Designing a minibinder against a Holophagaceae AbiEii/AbiGii nucleotidyl transferase

A leucine at the end of an aspartate-rich loop marks the binding site on this target, a nucleotidyl transferase of the AbiEii/AbiGii toxin family from Holophagaceae. Arginine-bearing strands and a helical edge lay nearby. All structures and changes in binding described here were predicted by computation, and none was measured.

Target sequence: MLDARLVAHLSDRKASFCLIGGLGLAAWGVARYTADADLLTLDARVLEPAFWADWDEGLPRITKGDVDDPLGGVVRFPGPPRQDLILGRGAAARIALDTSERSEAFPCPVASPLGLILLKLEASSPQDAADILALLGNAGALGRPSLKDDVAAAVPRLTREAQAFWSKVSSL

Starting binder, 77 residues: NKLGLEFARKMKEKYKKEVLGKIADDELELKEKVSKLVEYYASLVEEEVKNNNFTKKQIARKAKFAARKALFMPFLQ

Modelled complex:
């Protein structure tokens, strides 16, 4: 479950963010078991302890990524509820955030189906393949008949590994 | 090539230990996810090495990136 205090903390400081992960999938009709809430941002201030000085639960666990890592870092809140705030990198994260949509189910924007697919292409695991296929299979019910084409158009902006992964997944 | 493949497996074990060591001992579920992802991403490196003539330096870099990727990617799932 997403903590409204975290949403307010980010909003009050004008940090753009969106819901991703299993709750993001659920917003688009793709249910699978998930215990955690995952948020994506591009605001590097979230990795600074000072950004969380006012956080009532004490300092969250901050892991910074090295310059070559696929993410800028992760901020982990033990909870309850357990939440992760991810500092993204690259085109997939930017598109996910820029195309995020308001949701009546959650008190924050949710990454678009396009954005979720691009993030999962960068992660490139078998679970990510399953999630991508489920989102694509739901495109008609979501009223998004161009989703697969939109993904294909964005893939050249991703890493070579993500592009290769798309080739495999899209041929299924 | 078989020499490159042996080296890739050695570097996988080195970097797997390194990234698992960065995870707090009480994060058992995360350690398990990262461990499985290192094995998966490293298997992709091994396939590349089987079909290409990479230097040891290139193989080590690929193995390191695979392990570092596994450290972060659970948070996108």
């Amino acid at each position: 479950m997403l903590d409204a205090r975290l949403v307010a903390h980010l909003s009050d400081r004008k940090a753009s963010f969106c819901l991703i992960g299993g709750l993001g999938l659920a917003a688009w009709g793709v249910a699978r078991y998930t215990a955690d809430a995952d948020l994506l941002t591009l605001d590097a201030r979230v990795l600074e302890p000072a950004f969380w000085a006012d956080w009532d639960e004490g300092l969250p666990r901050i892991t910074k990524g090295d310059v070559d890592d696929p993410l800028g870092g992760v901020v982990r809140f033990p909870g309850p509820p357990r939440q992760d705030l991810i500092l993204g990198r690259g085109a997939a994260a930017r598109i996910a955030l820029d195309t995020s949509e308001r949701s009546e189910a959650f008190p924050c924007p949710v990454a678009s189906p396009l954005g979720l697919i691009l993030l999962k292409l960068e992660a490139s695991s078998p679970q990510d393949a399953a999630d991508i296929l489920a989102l694509l299979g739901n495109a008609g019910a979501l009223g998004r008949p161009s989703l697969k084409d939109d993904v294909a158009a964005a893939v050249p902006r991703l890493t070579r590994e993500a592009q290769a992964f798309w080739s495999k997944v899209s041929s299924l | 090539n078989k020499l490159g493949l042996e080296f890739a497996r050695k570097m996988k074990e080195k970097y797997k230990k390194e990234v698992l060591g960065k995870i707090a001992d009480d994060e058992l579920e995360l350690k398990e996810k990262v461990s499985k992802l290192v094995e998966y991403y490293a298997s992709l490196v091994e396939e590349e090495v089987k079909n290409n003539n990479f230097t040891k330096k290139q193989i080590a870099r690929k193995a390191k990136f695979a392990a570092r990727k596994a450290l972060f990617m659970p948070f996108l799932q």

Each round was compared with the parent sequence, the best design up to that point. Swaps always refer to the binder.

Round 1. With F72->A and L76->F, both in helix 3, the design was expected to be a much weaker binder. F72 had lain across the target's T63, G65, D69, P70, L71 and V74, whereas alanine reached only P70 and L71. F76 kept leucine's contact with the target's L71 and added I20, L119 and a backbone hydrogen bond to K120. Those gains probably could not offset the lost ring at 72.

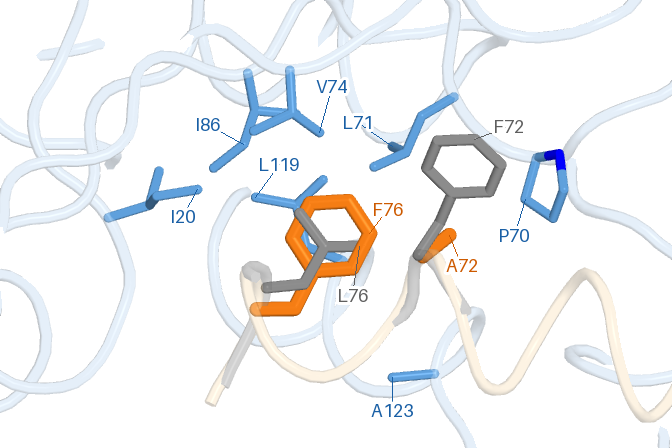
L76->F and F72->A near the target's P70, L71 and L119, with old side chains in gray, new ones in orange and target residues in blue. In every panel, a dashed line is a polar contact in that particular model; the text follows the consensus of the predictions, so the two can differ.

Round 2. L30->F in helix 2 and F75->M in helix 3 gave what was expected to be a weaker binder. F30 rested against the target's R76, which leucine had only grazed. M75 met the same target residues as phenylalanine (V74, R76, D84 and I86), while the binder's L76 lost the target's L71. The contacts explained little, though a flexible methionine may have covered these strands less well than a flat ring.

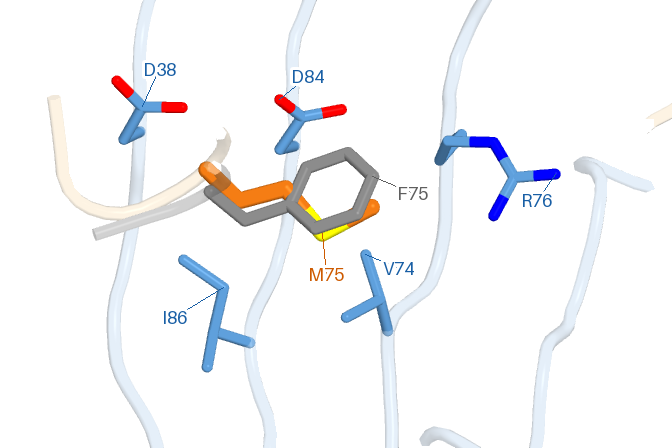
F75->M beside the target's V74, R76, D84 and I86.

Round 3. The helix 3 swaps R68->L and F75->Y were expected to make the binder much weaker. Leucine still touched the target's D69 but could not form arginine's salt bridges with D66 and D69. Y75 lost contact with the target's R76, and the binder's F72 came away from T63. Removing a positive charge beside an acidic loop was a plausible cost, but the tyrosine may have contributed.

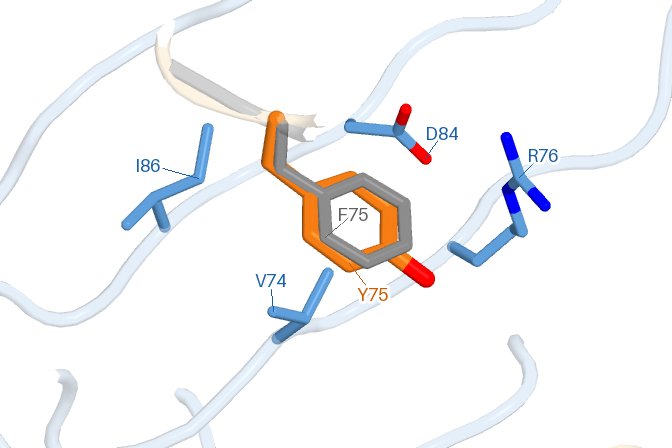
F75->Y with the target's V74, R76, D84 and I86.

Round 4. R68->N was paired with F75->M, and a much weaker binder was predicted. Asparagine hydrogen-bonded to the target's D69 in place of the salt bridges, and M75 again kept phenylalanine's partners. The drop exceeded that of round 2, which shared the methionine. This suggested that a neutral hydrogen bond was a poor substitute for charge at 68, although round 2 also carried L30->F.

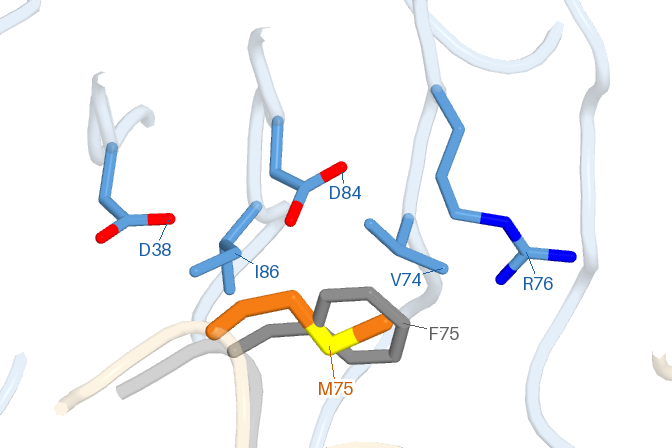
F75->M among the target's D38, V74, R76, D84 and I86.

Round 5. After K69->R and L76->G in helix 3, the expectation was a weaker binder. Arginine kept lysine's hydrogen bonds to the target's S124 and E122 backbone but lost contact with A123. Glycine gave up the target's L71 for a backbone hydrogen bond to D38. The binder's E27 also lost its salt bridge to R82, and Q77 its bond to S125. Glycine may have both reduced nonpolar contact and loosened the helix end.

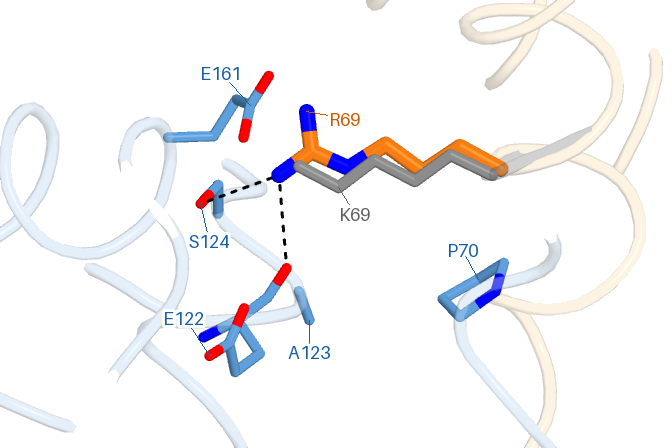
K69->R near the target's E122, A123, S124 and E161.

Round 6. A design carrying F72->L and L76->P was expected to be a weaker binder. L72 touched the target's D69, L71 and G73 but no longer T63, G65, P70 or V74. Proline traded the target's L71 for a backbone hydrogen bond to R32. Neighboring contacts shifted, breaking the binder's salt bridges from E27 to R76 and from R68 to D66. Leucine seemed too small for the surface at 72, and proline may have distorted the helix.

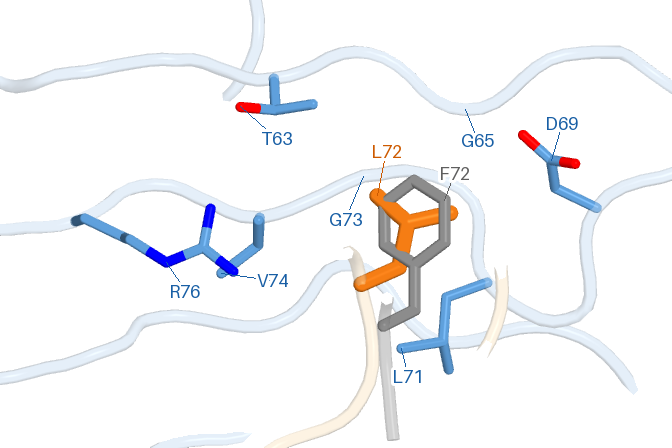
F72->L against the target's T63, D69, L71, G73 and V74.

Round 7. E27->K, in the loop before helix 2, and F65->Y, in helix 3, made for an expected much weaker binder. E27 had formed salt bridges with the target's R61, R76 and R82, and lysine found no lasting partner there. The ring at 65 moved from the target's D68 to P70. Putting a positive charge before a cluster of arginines was the likelier cause.

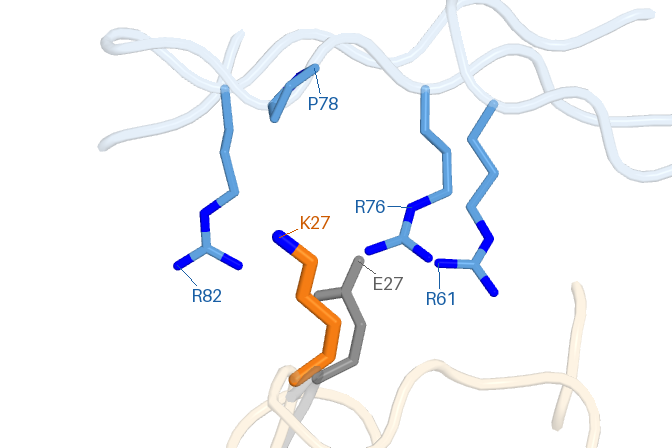
E27->K facing the target's R61, R76 and R82.

Round 8. E27->N together with R68->A was expected to yield a much weaker binder. Asparagine only brushed the target's R76, and alanine sat against D69 and P70 without any salt bridge. The binder's Y41, F65 and F72 picked up contacts with A123, P70 and G73 respectively, but these apparently did not replace the charge pairing lost at both positions.

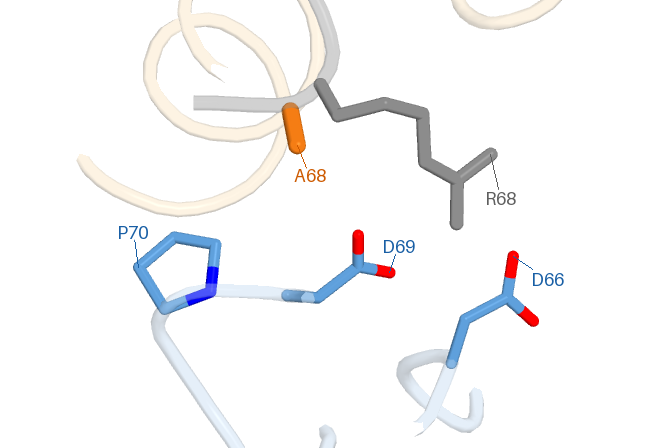
R68->A beside the target's D66, D69 and P70.

Round 9. With F72->W and, at the C-terminus, Q77->V, the design was expected to be a stronger binder. Tryptophan kept all of phenylalanine's partners, extended to the target's K64 and G73, and hydrogen-bonded to D69. Valine exchanged glutamine's hydrogen bonds to R32, S125 and D128 for contact with K120, A123 and D128. The broader ring and its NH plausibly suited this loop, though valine's share was not separated. Both swaps entered the parent sequence.

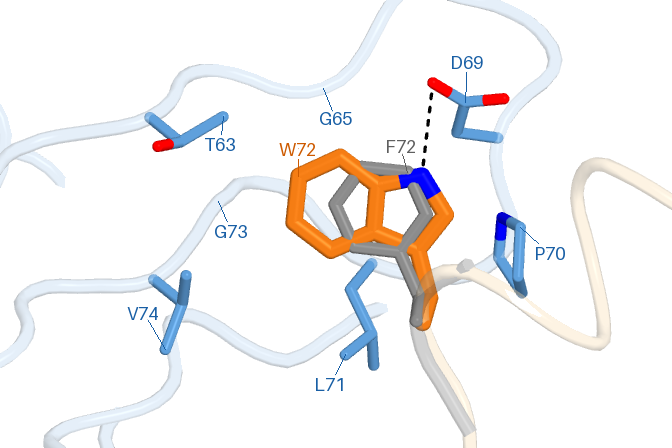
F72->W over the target's T63, G65, D69, P70, L71, G73 and V74.

Round 10. E27->W, K69->Y and W72->S produced what was expected to be a much weaker binder. The variant could not be placed reliably on the target, so its contacts were unknown. It had given up the glutamate facing the target's arginines, the lysine beside E122 and A123, and the ring covering the loop. No single loss could be blamed.

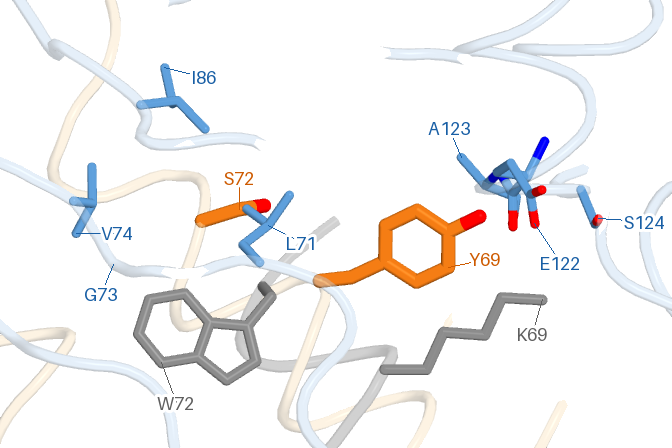
W72->S and K69->Y near the target's L71, V74, E122 and A123, with the variant laid onto the earlier design's pose.

Round 11. A stronger binder was expected from A24->E, in the loop before helix 2, and P74->V, in helix 3. E24 lay against the target's R61, which alanine had hardly reached, but formed no salt bridge. Neither residue at 74 held a contact, so any benefit there may have come from a more regular helix. The binder's K33 gained a salt bridge with the target's D36, and K69 left E122 and A123 to pair with E161. Both swaps were carried forward.

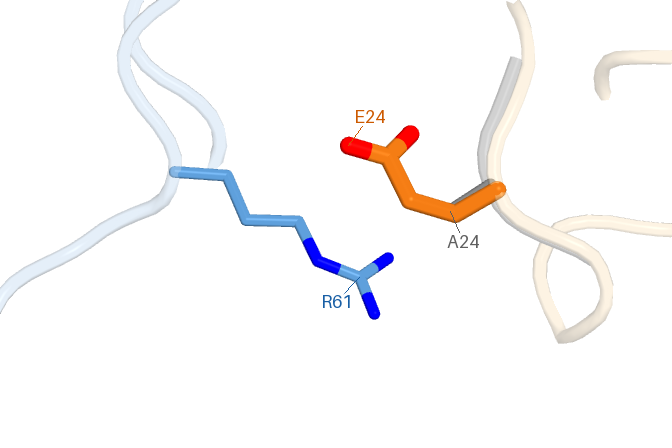
A24->E next to the target's R61.

Round 12. I23->L in the same loop, Y40->D in helix 2 and F75->H were together expected to make a weaker binder. Position 23 stayed off the target. D40 kept the target's P126 but lost S125. Histidine retained the target's V74, R76 and I86 and hydrogen-bonded to D84, while the binder's E27 lost R82. Smaller, more polar side chains at 40 and 75 may have covered their surfaces less well.

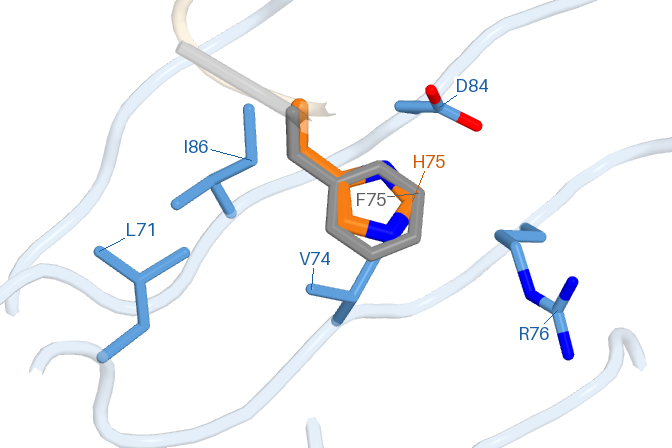
F75->H with the target's L71, V74, R76, D84 and I86.

Round 13. The swaps Y40->F and V77->E left an expected weaker binder. F40 lay on the target's S125 and P126 just as tyrosine had. Valine, by then against the target's S125 and Q127, gave way to a glutamate that hydrogen-bonded to the first and touched the second. The binder's K33 and K69 lost their salt bridges. An added negative charge near the target's D128 may have been unfavorable, but the contacts did not settle the cause.

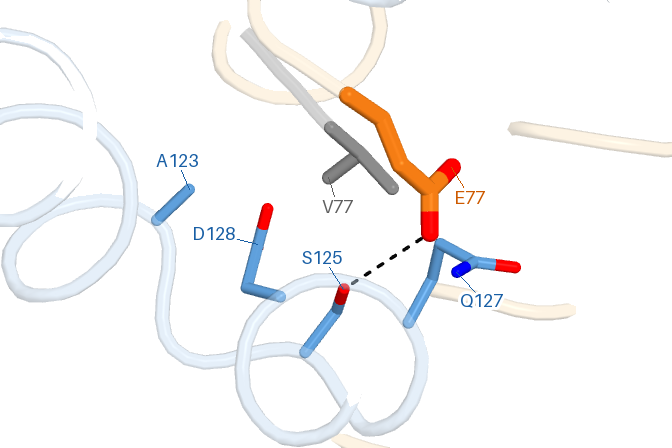
V77->E near the target's A123, S125, Q127 and D128.

Round 14. K33->N in helix 2, with F65->M and L76->Y in helix 3, was expected to give a stronger binder. Where L76 had touched the target's L71 and I86, tyrosine met I20, L71 and L119, and its backbone hydrogen-bonded to K120. The binder's V77 gained backbone bonds to R32 and K120. N33 and M65 held no contacts, and the salt bridges to D36 and E161 disappeared. Filling the nonpolar pocket was the likeliest benefit; phenylalanine had made the same contacts in round 1, but without a ring at 72. All three swaps joined the parent sequence.

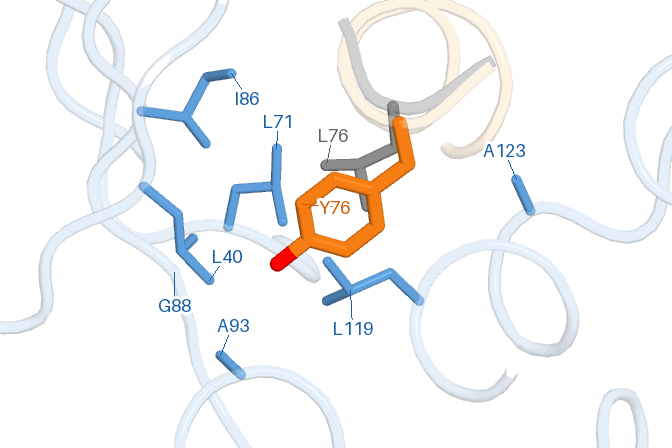
L76->Y among the target's L40, L71, I86, A93, L119 and A123.

Round 15. With W72->Q, M73->Y and F75->W, all in helix 3, the binder was expected to be much weaker. Glutamine hydrogen-bonded to the target's L71 backbone but covered only D69, P70 and L71. Y73 lost methionine's contact with E122, and W75 lost L71 and I86. The binder's E24 and D26 also came away from the target's R61. Reduced coverage at 72 fitted the earlier rounds, though the other swaps may have added to the loss.

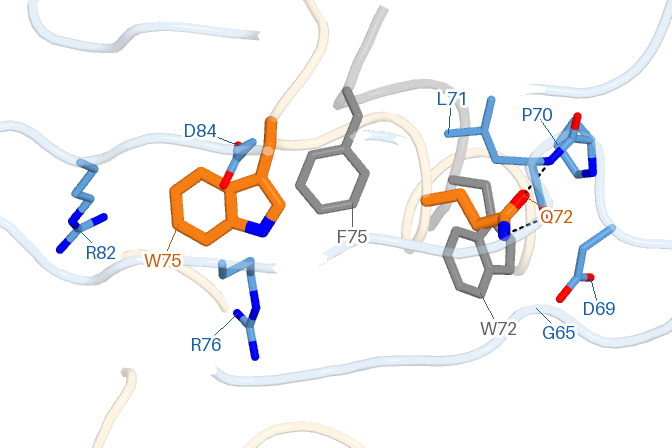
W72->Q and F75->W near the target's D69, P70, L71, R76 and D84.

The best design came from round 14 and carried A24->E, K33->N, F65->M, F72->W, P74->V, L76->Y and Q77->V. It was expected to be a much stronger binder than the start, and its interface was modelled with confidence.

Final sequence: NKLGLEFARKMKEKYKKEVLGKIEDDELELKENVSKLVEYYASLVEEEVKNNNFTKKQIARKAKMAARKALWMVFYV

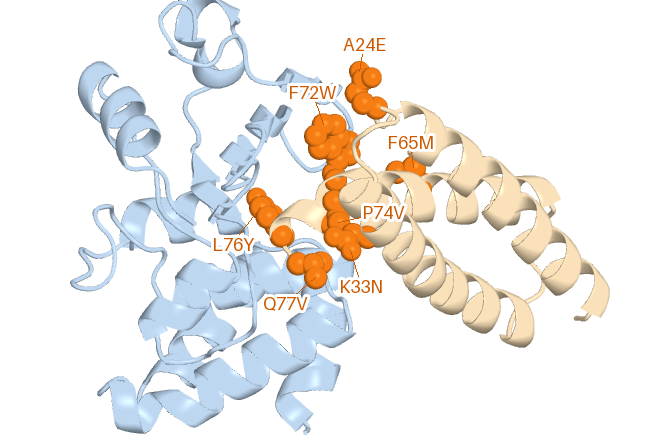
The final complex, with the target in pale blue, the binder in pale orange and side chains that differ from the start as orange spheres.

The predictions favored aromatic side chains around the target's L71: tryptophan at binder position 72 across the loop, phenylalanine at 75 on the strands, and tyrosine at 76 toward I20 and L119. They also favored complementary charges on either side, with the binder's E27 facing R61, R76 and R82, and its R68 facing D66 and D69. The binder's E24, D26, Y40, Y41, M73 and V77 supplied supporting contacts, while positions 33 and 65 needed none in the final design.

Every design that shrank 72, replaced F75, removed the charge at 27 or 68, or put glycine or proline at 76 was predicted to bind more weakly. Because swaps always came in groups, these were patterns rather than isolated effects. On that evidence, the predictions favored keeping the rings and paired charges over trading them for small polar side chains, even ones that added a hydrogen bond.